Q: The target, the iron-sulfur subunit of a Streptomycetaceae ubiquinol-cytochrome c reductase, has a tyrosine on a strand near proline-bearing loops. The binder is a nanobody, numbered sequentially here.

Target: MAAPGSGDPVYLQQPEEGRYTALSGVCTHSGCTVNPPEDGRFVCPCHNSCFDAATGAVLQGPATKALARFGITRTGDQLHLGTETA

Starting nanobody: QVQLVESGGGLVQAGGSLRLSCAASGSISKIYQMGWYRQAPGKQRELVAAITSGGTLIYADSVKGRFTLSRDNAKNTVYLQMNSLKPEDTAVYYCNVWSLRPYWGQGTQVTVSS

Co-folded model of the target and the binder:
Amino acid sequence: MAAPGSGDPVYLQQPEEGRYTALSGVCTHSGCTVNPPEDGRFVCPCHNSCFDAATGAVLQGPATKALARFGITRTGDQLHLGTETA
Amino acid sequence: QVQLVESGGGLVQAGGSLRLSCAASGSISKIYQMGWYRQAPGKQRELVAAITSGGTLIYADSVKGRFTLSRDNAKNTVYLQMNSLKPEDTAVYYCNVWSLRPYWGQGTQVTVSS
């Protein structure tokens, strides 16, 4: 059986009521998957890079690039994932 | 710690339907997100559908209007109803549960013939 690799999980965040962001969980340093957010931050378990959970911005290296960000469109109560925007 | 049991894949003719299920069991702490990803040969794995702990649903545009994700909270189980299947939906479908870390199922093959 093929196991999935460290893949490209996409994490939906709602930093404010009615505002959603979709961020890649793939750390931009080495490709490990970041842990669930704590205190507004994603922490990569491999080398402890940290990213802002609302924006994906780097808060702590060794990563130097923000998490990938995806567009979102909303139809009623459903969200639809678009293409990468950053 | 967490075991994911996927089922429901198989071979189906274009236009047909399949229903995938994924039951999470084991030492389950807070679940932040559950959903399905798929990977066709030679392509990157892509999100199909996910539901957050708060009940918010997100779908890939490619499955809009055809796939429906639902959750049975009592069983920690998500279901993916796939209607109007197309050959391009052929892929290995992986369950994903994001708890203390991401957990992935072994994958279930969905093959849609023309």
């Amino acid at each position: 059986m093929a196991a999935p690799g460290s893949g490209d999980p996409v994490y939906l965040q709602q930093p404010e009521e009615g505002r959603y962001t979709a961020l890649s969980g793939v750390c931009t340093h080495s490709g490990c998957t970041v842990n669930p957010p704590e205190d507004g931050r994603f922490v990569c378990p491999c080398h402890n890079s940290c990213f802002d959970a609302a924006t994906g911005a780097v808060l702590q290296g060794p990563a130097t690039k923000a998490l990938a960000r995806f567009g979102i469109t909303r139809t009623g109560d459903q969200l639809h994932l678009g293409t990468e925007t950053a | 710690q967490v075991q994911l049991v996927e089922s429901g894949g198989g071979l189906v003719q274009a236009g047909g339907s399949l229903r995938l299920s994924c039951a999470a069991s084991g030492s389950i702490s807070k679940i932040y997100q559950m959903g399905w990803y798929r990977q066709a040969p030679g392509k990157q794995r892509e999100l199909v559908a996910a539901i957050t702990s708060g009940g918010t649903l997100i779908y890939a545009d490619s499955v809009k209007g055809r796939f429906t994700l639902s959750r049975d909270n009592a069983k920690n189980t998500v279901y993916l109803q796939m209607n109007s299947l197309k050959p391009e939906d052929t892929a290995v479908y992986y369950c994903n549960v994001w708890s203390l870390r991401p957990y992935w199922g072994q994958g279930t093959q969905v093959t849609v013939s023309s």

What is known about how they meet?

A: Every structure and binding outcome here is computed, and none is measured. The starting design has no reliable pose. Each step mutates the incumbent, the best design so far, and is compared with it.

Q: What would you expect Y32I/L100F to do to binding?

A: Probably weaken it. The binder's CDR1 loses an aromatic ring and CDR3 gains one. Neither design docks convincingly, so contacts cannot assign blame.

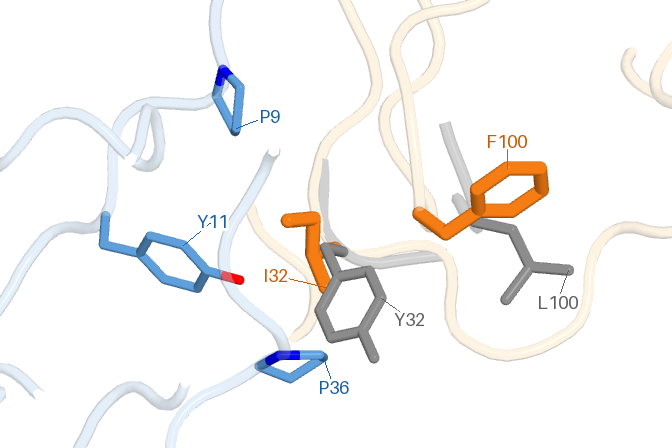
Y32I/L100F near target Pro9, Tyr11 and Pro36, with the old binder overlaid on the new pose; old side chains are gray, new ones orange and target residues blue. Each close-up shows one of several predicted models, with close polar atoms joined by dashes; the discussion ignores those that don't recur across predictions.

Q: What is your best estimate for S99I?

A: Weaker binding, by this estimate. A small polar CDR3 residue becomes branched and hydrophobic, and the pose stays unresolved.

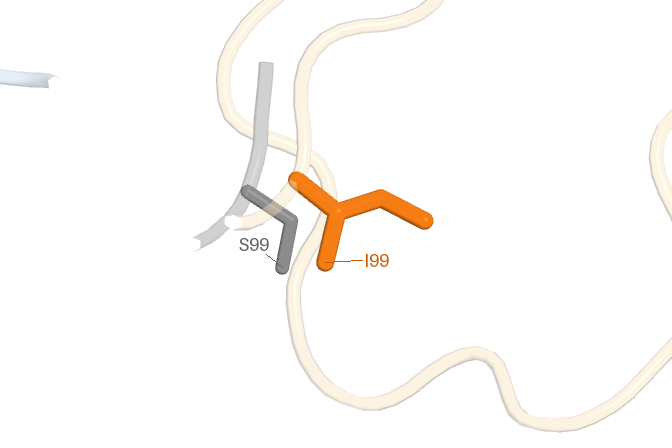
S99I, with no target residue near enough to draw.

Q: Would dropping Q33W mean missing a better binder?

A: No, predicted binding declines. A large indole replaces a flexible amide in CDR1, with no dependable pose to explain the loss.

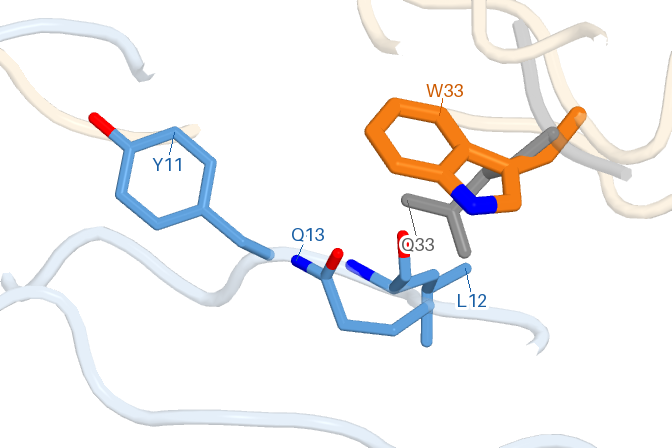
Q33W near target Tyr11, Leu12 and Gln13, with the old binder overlaid on the new pose.

Q: What should I expect from I58W?

A: Probably weaker binding. This CDR2 position stays hydrophobic but grows much bulkier, and the binder's placement remains uncertain.

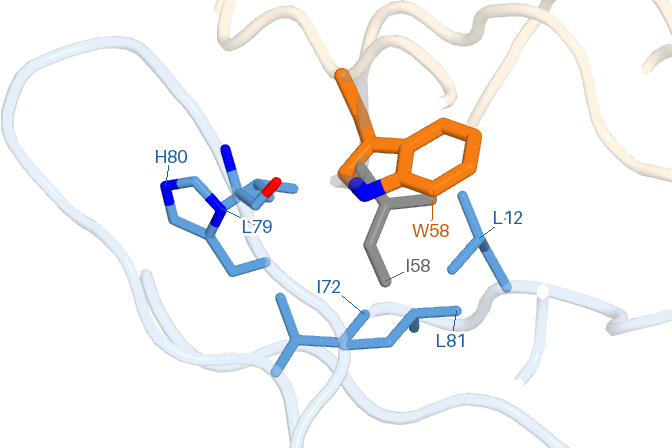
I58W with target Leu12, Ile72, Leu79, His80 and Leu81.

Q: Does Y59K strengthen, weaken or preserve binding?

A: It weakens it, by this estimate. A CDR2 ring gives way to a flexible, positively charged chain, again without trustworthy contacts.

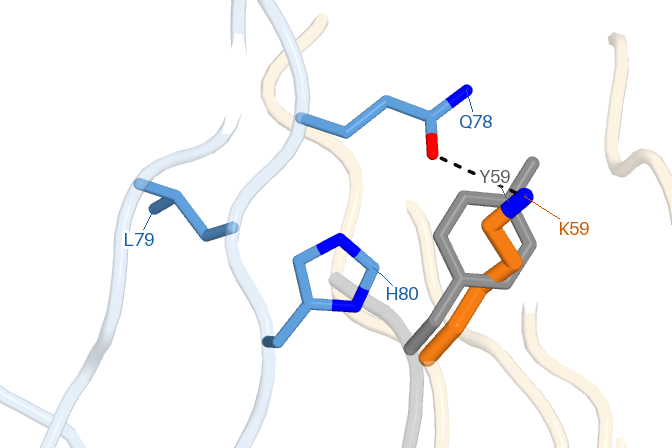
Y59K with target Gln78, Leu79 and His80.

Q: I'm tempted to drop Y59S/L100F. Would I miss anything?

A: No, binding is predicted to fall. CDR2 loses a ring while CDR3 gains one. Both positions have appeared in other losing designs, but neither mutation is tested alone.

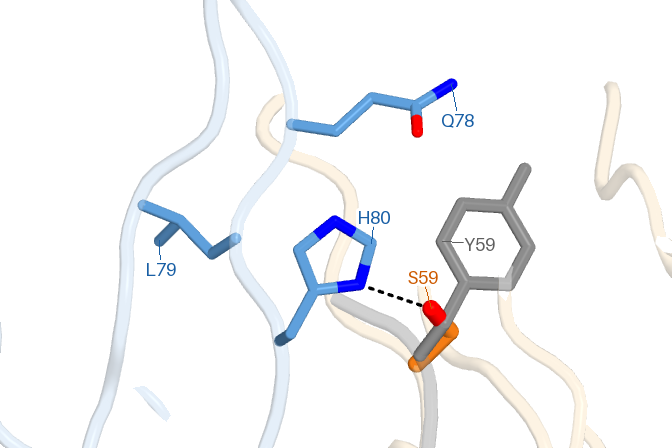
Y59S with target Gln78, Leu79 and His80.

Q: What would I58E do?

A: Probably weaken binding. It puts a negative charge at a hydrophobic CDR2 position. Burying charge is costly, but the pose is too uncertain to show whether that happens here.

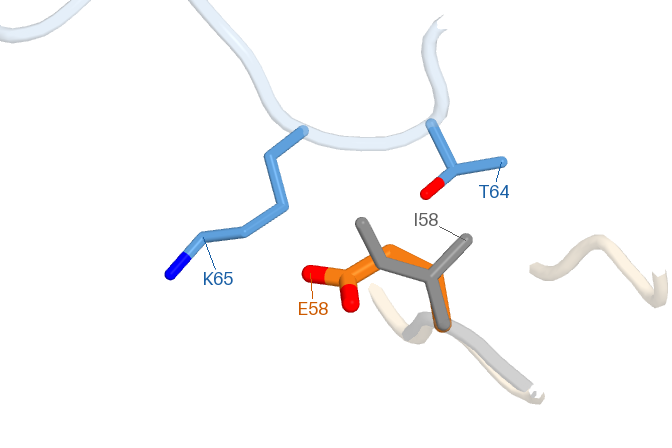
I58E near target Thr64 and Lys65, with the old binder overlaid on the new pose.

Q: What is your estimate for S99L?

A: Weaker predicted binding. As with isoleucine, adding hydrophobic bulk at this CDR3 position leaves the docking unsettled.

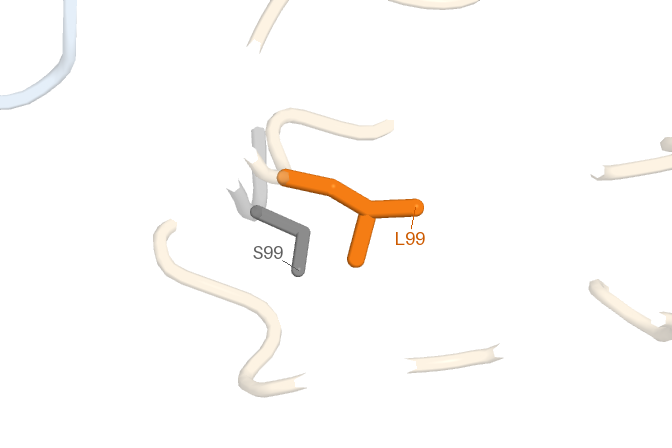
S99L, with no target residue within drawing range.

Q: Is T52R worth keeping?

A: No, computed binding declines. A short CDR2 residue becomes long and positively charged, with no credible pose to say why that hurts. The starting design remains the incumbent.

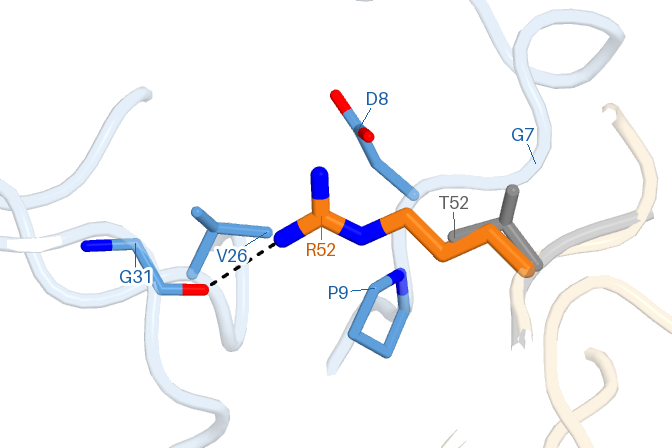
T52R near target Gly7, Asp8, Pro9, Val26 and Gly31, with the old binder overlaid on the new pose.

Q: What would you expect of L100S?

A: Probably stronger binding, and it becomes the incumbent. A credible pose now appears, in which the binder's Ser100 only grazes target Pro36. So light a contact hardly explains the gain. A small polar residue may suit the shape or exposure of CDR3 better than leucine, which would also fit the losses in both designs carrying phenylalanine here.

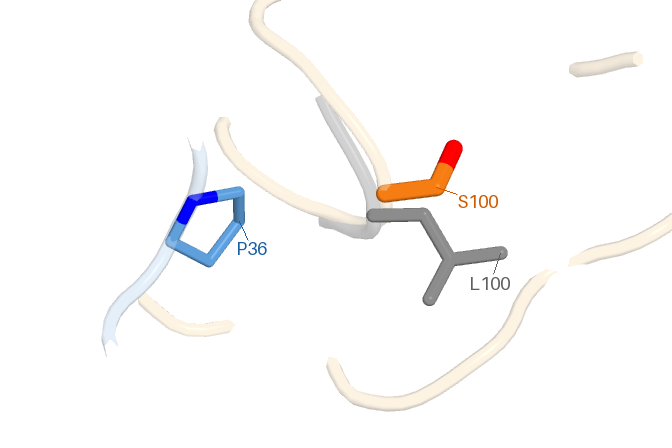
L100S with target Pro36.

Q: Does W98L strengthen, weaken or preserve binding?

A: It strengthens it greatly, by this estimate, and is carried forward. In CDR3, Trp98 lies against target Tyr11, Asn35, Pro36, Pro37 and Phe42. Of these, Leu98 keeps only Tyr11, and the binder's Gln33 also stops packing against that tyrosine. The design improves while losing contacts, so a plausible inference is that the indole is too bulky and leucine lets the surfaces settle together.

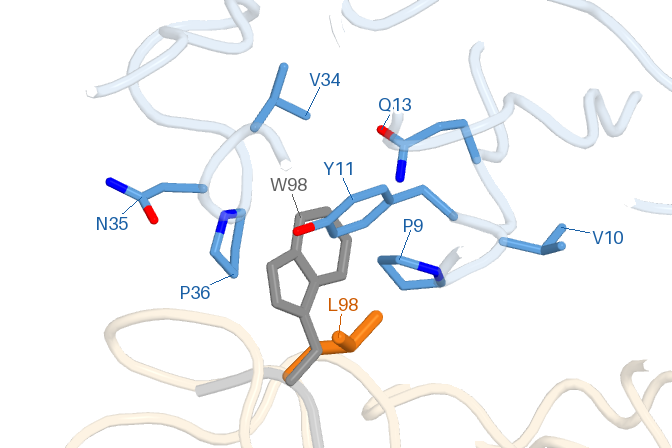
W98L with target Pro9, Val10, Tyr11, Gln13, Val34, Asn35 and Pro36.

Q: Would dropping Y32I/Q33M cost me a better binder?

A: No, predicted binding falls sharply. In the incumbent's CDR1, Tyr32 rests on target Pro36, and Gln33 hydrogen-bonds to the backbone of target Val10 and Leu12. After the mutations, no reliable pose remains. Isoleucine lacks a flat ring to lay against proline, and methionine cannot replace the amide's hydrogen bonding. Either loss could be responsible.

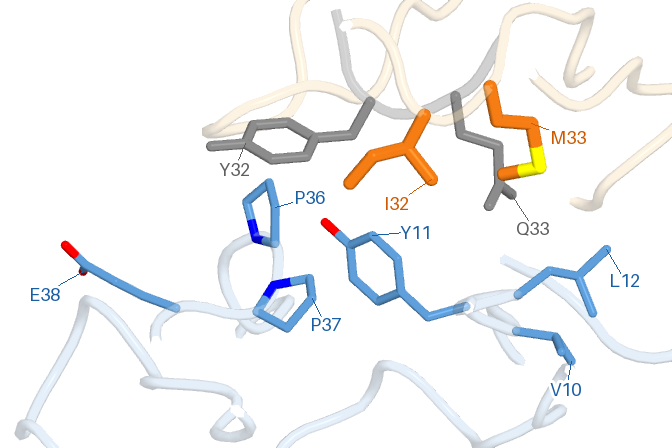
Y32I/Q33M with target Val10, Tyr11, Leu12, Pro36, Pro37 and Glu38.

Q: What do you expect T56V/I58L to do?

A: Probably strengthen binding, and the pair joins the incumbent. In CDR2, Thr56 touches target Leu12 and Tyr20; Val56 keeps both and adds Leu79. Swapping a hydroxyl for a methyl plausibly suits that hydrophobic patch. Leu58 meets the same target residues as Ile58: Leu12, Leu79, His80 and Leu81.

The framework gains contacts too. The binder's Tyr37 now lies against target Ser6 and Gly7, and its Arg45 forms a backbone-to-backbone hydrogen bond with Gly7. The credit cannot be divided between the mutations.

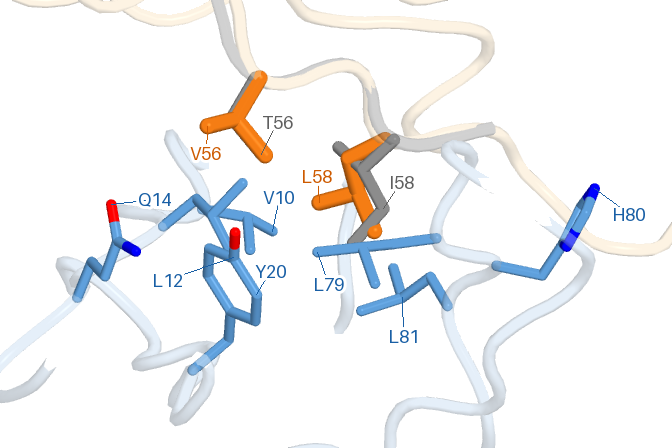
T56V/I58L with target Val10, Leu12, Gln14, Tyr20, Leu79, His80 and Leu81.

Q: What is your best estimate for S99M?

A: Binding is about preserved, by this estimate, and the incumbent keeps Ser99. Serine and methionine alike just brush target Pro36, so this CDR3 side chain seems to contribute little directly. Isoleucine and leucine lose here, but in the starting design, which makes comparison difficult.

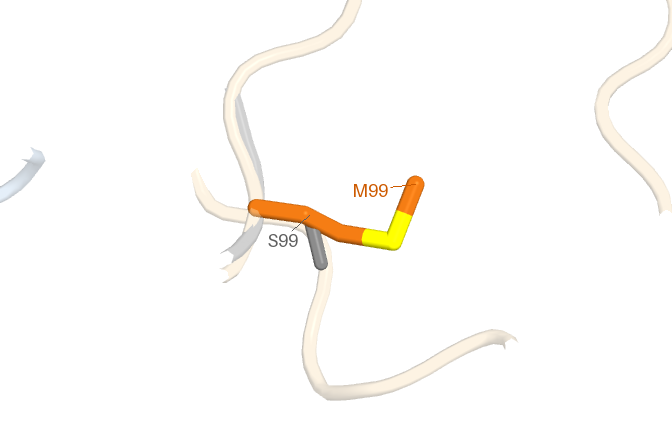
S99M, with no target residue close enough to show.

Q: I'm tempted to drop L57W. Would that be a loss?

A: No, modelled binding declines. This CDR2 residue bonds backbone to backbone with target Leu79, whether it is leucine or tryptophan. Elsewhere, the binder's Tyr32 gains contact with target Pro37, but its Lys64 loses both a hydrogen bond and packing with target Thr75. The bigger ring may disturb that edge of the interface without improving a bond the main chain already supplies.

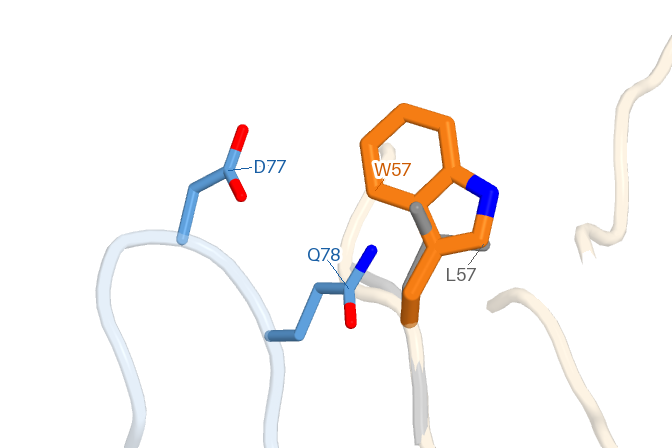
L57W with target Asp77 and Gln78.

Q: What would Y59N/L98F do to binding?

A: Probably weaken it a great deal. Asn59 keeps Tyr59's backbone bonds to target Leu79 and Leu81, trades packing on Gln78 for a hydrogen bond, and touches His80. Phe98, like Leu98, meets target Pro9 and Tyr11.

Elsewhere, the binder's Gln44 gains a hydrogen bond to target Ser6, its Arg45 a salt bridge with Asp8, and its Leu57 contact with Gln78. However, the binder's Tyr37 leaves target Ser6 and Gly7, and Arg45 loses a hydrogen bond to the Gly7 backbone. The new polar contacts apparently do not compensate.

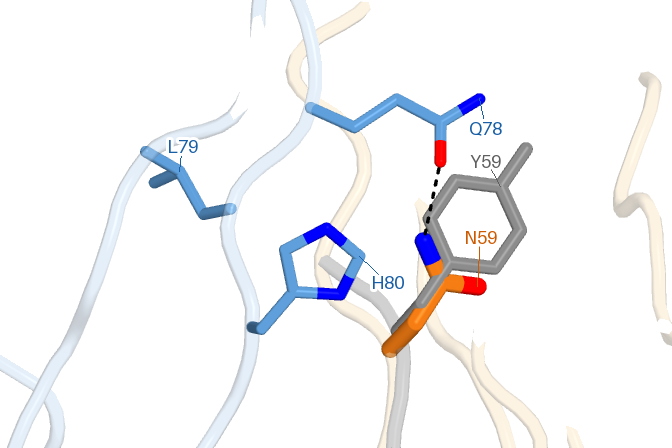
Y59N with target Gln78, Leu79 and His80.

Q: And your estimate for L98F alone?

A: Much weaker binding, by this estimate. Phe98 keeps target Tyr11 but exchanges Pro9 for Pro36. The binder's Tyr59 gains target His80, while its Tyr37 again leaves Ser6 and Gly7, and its Arg45 loses the backbone bond with Gly7.

L98F thus suffices for a large predicted loss, leaving the effect of Y59N unclear. Both tryptophan and phenylalanine fare much worse than leucine here, suggesting that an aromatic ring fits poorly beside target Tyr11.

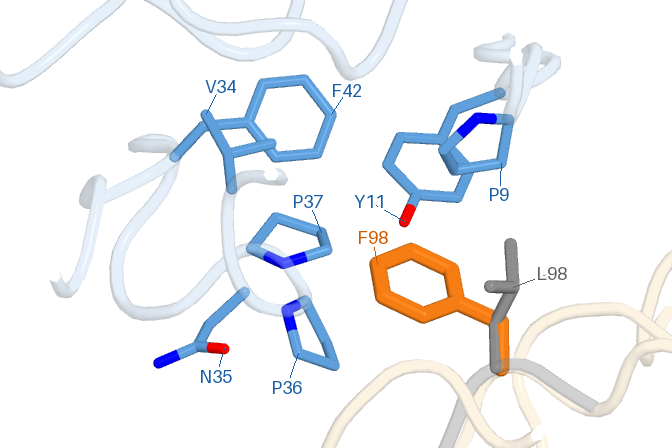
L98F with target Pro9, Tyr11, Val34, Asn35, Pro36, Pro37 and Phe42.

Q: Would dropping N96L mean missing a better binder?

A: No, binding is expected to decline. Asn96, at the base of CDR3, has no consistent target contact, whereas Leu96 reaches target Pro9. The binder's Tyr59 also gains target His80. Yet the same framework contacts disappear: Tyr37 with target Ser6 and Gly7, and the Arg45 backbone bond with Gly7. A hydrophobic group against Pro9 may nudge that target loop away from the framework.

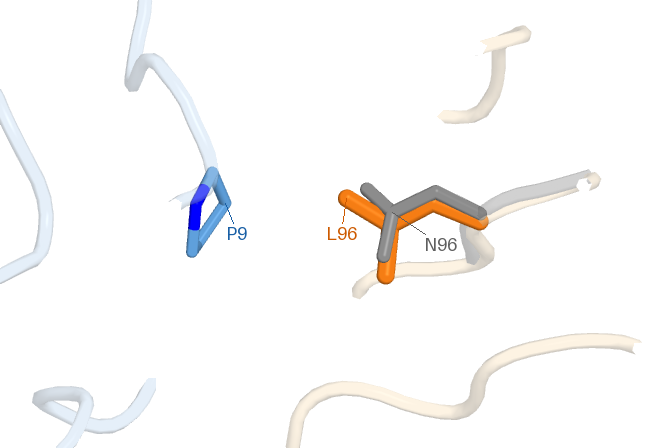
N96L with target Pro9.

Q: Which design is best overall?

A: The one carrying T56V/I58L/W98L/L100S. Its predicted binding is far better than the start's, and its interface is modelled with confidence.

Final nanobody: QVQLVESGGGLVQAGGSLRLSCAASGSISKIYQMGWYRQAPGKQRELVAAITSGGVLLYADSVKGRFTLSRDNAKNTVYLQMNSLKPEDTAVYYCNVLSSRPYWGQGTQVTVSS

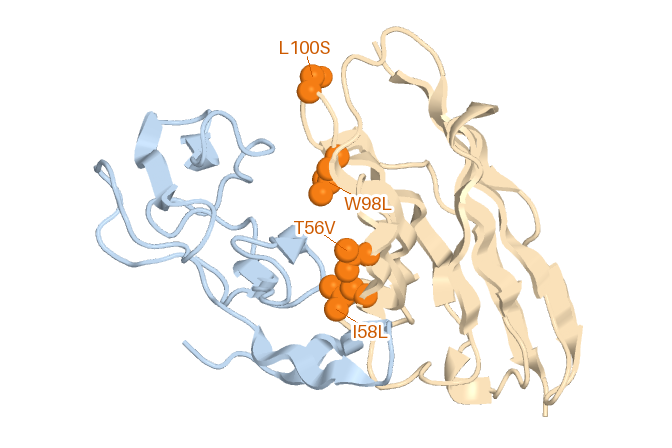
The final complex, with the target pale blue, the binder pale orange and side chains that differ from the start as orange spheres.

Q: What does this target want from a binder?

A: The predictions favor backbone pairing supported by modestly sized hydrophobic side chains. In CDR2, the main chain of Leu57 bonds to target Leu79, and that of Tyr59 to Leu79 and Leu81. Val56 and Leu58 cover the patch around target Leu12 and Leu79, with Thr52 also against Leu12.

In CDR3, they favor leucine at 98, against target Pro9 and Tyr11, and a small polar serine at 100. In CDR1, they favor keeping the Tyr32 ring on target Pro36 together with the Gln33 amide on the backbone of Val10 and Leu12.

The framework shares the work. Its Tyr37, Arg45 and Leu47 hold the target's Ser6–Gly7 loop, Lys64 bonds to target Thr75, and Trp104 joins CDR3's Pro102 against target Pro9.

The predictions disfavor aromatics at binder position 98, tryptophan at 57 and leucine at 96. Less interpretably, they also disfavor charged substitutions at 52, 58 and 59 and tryptophan at 33 or 58 in the starting design. Above all, avoid adding bulk that gains a local contact at the expense of the framework's hold on the target.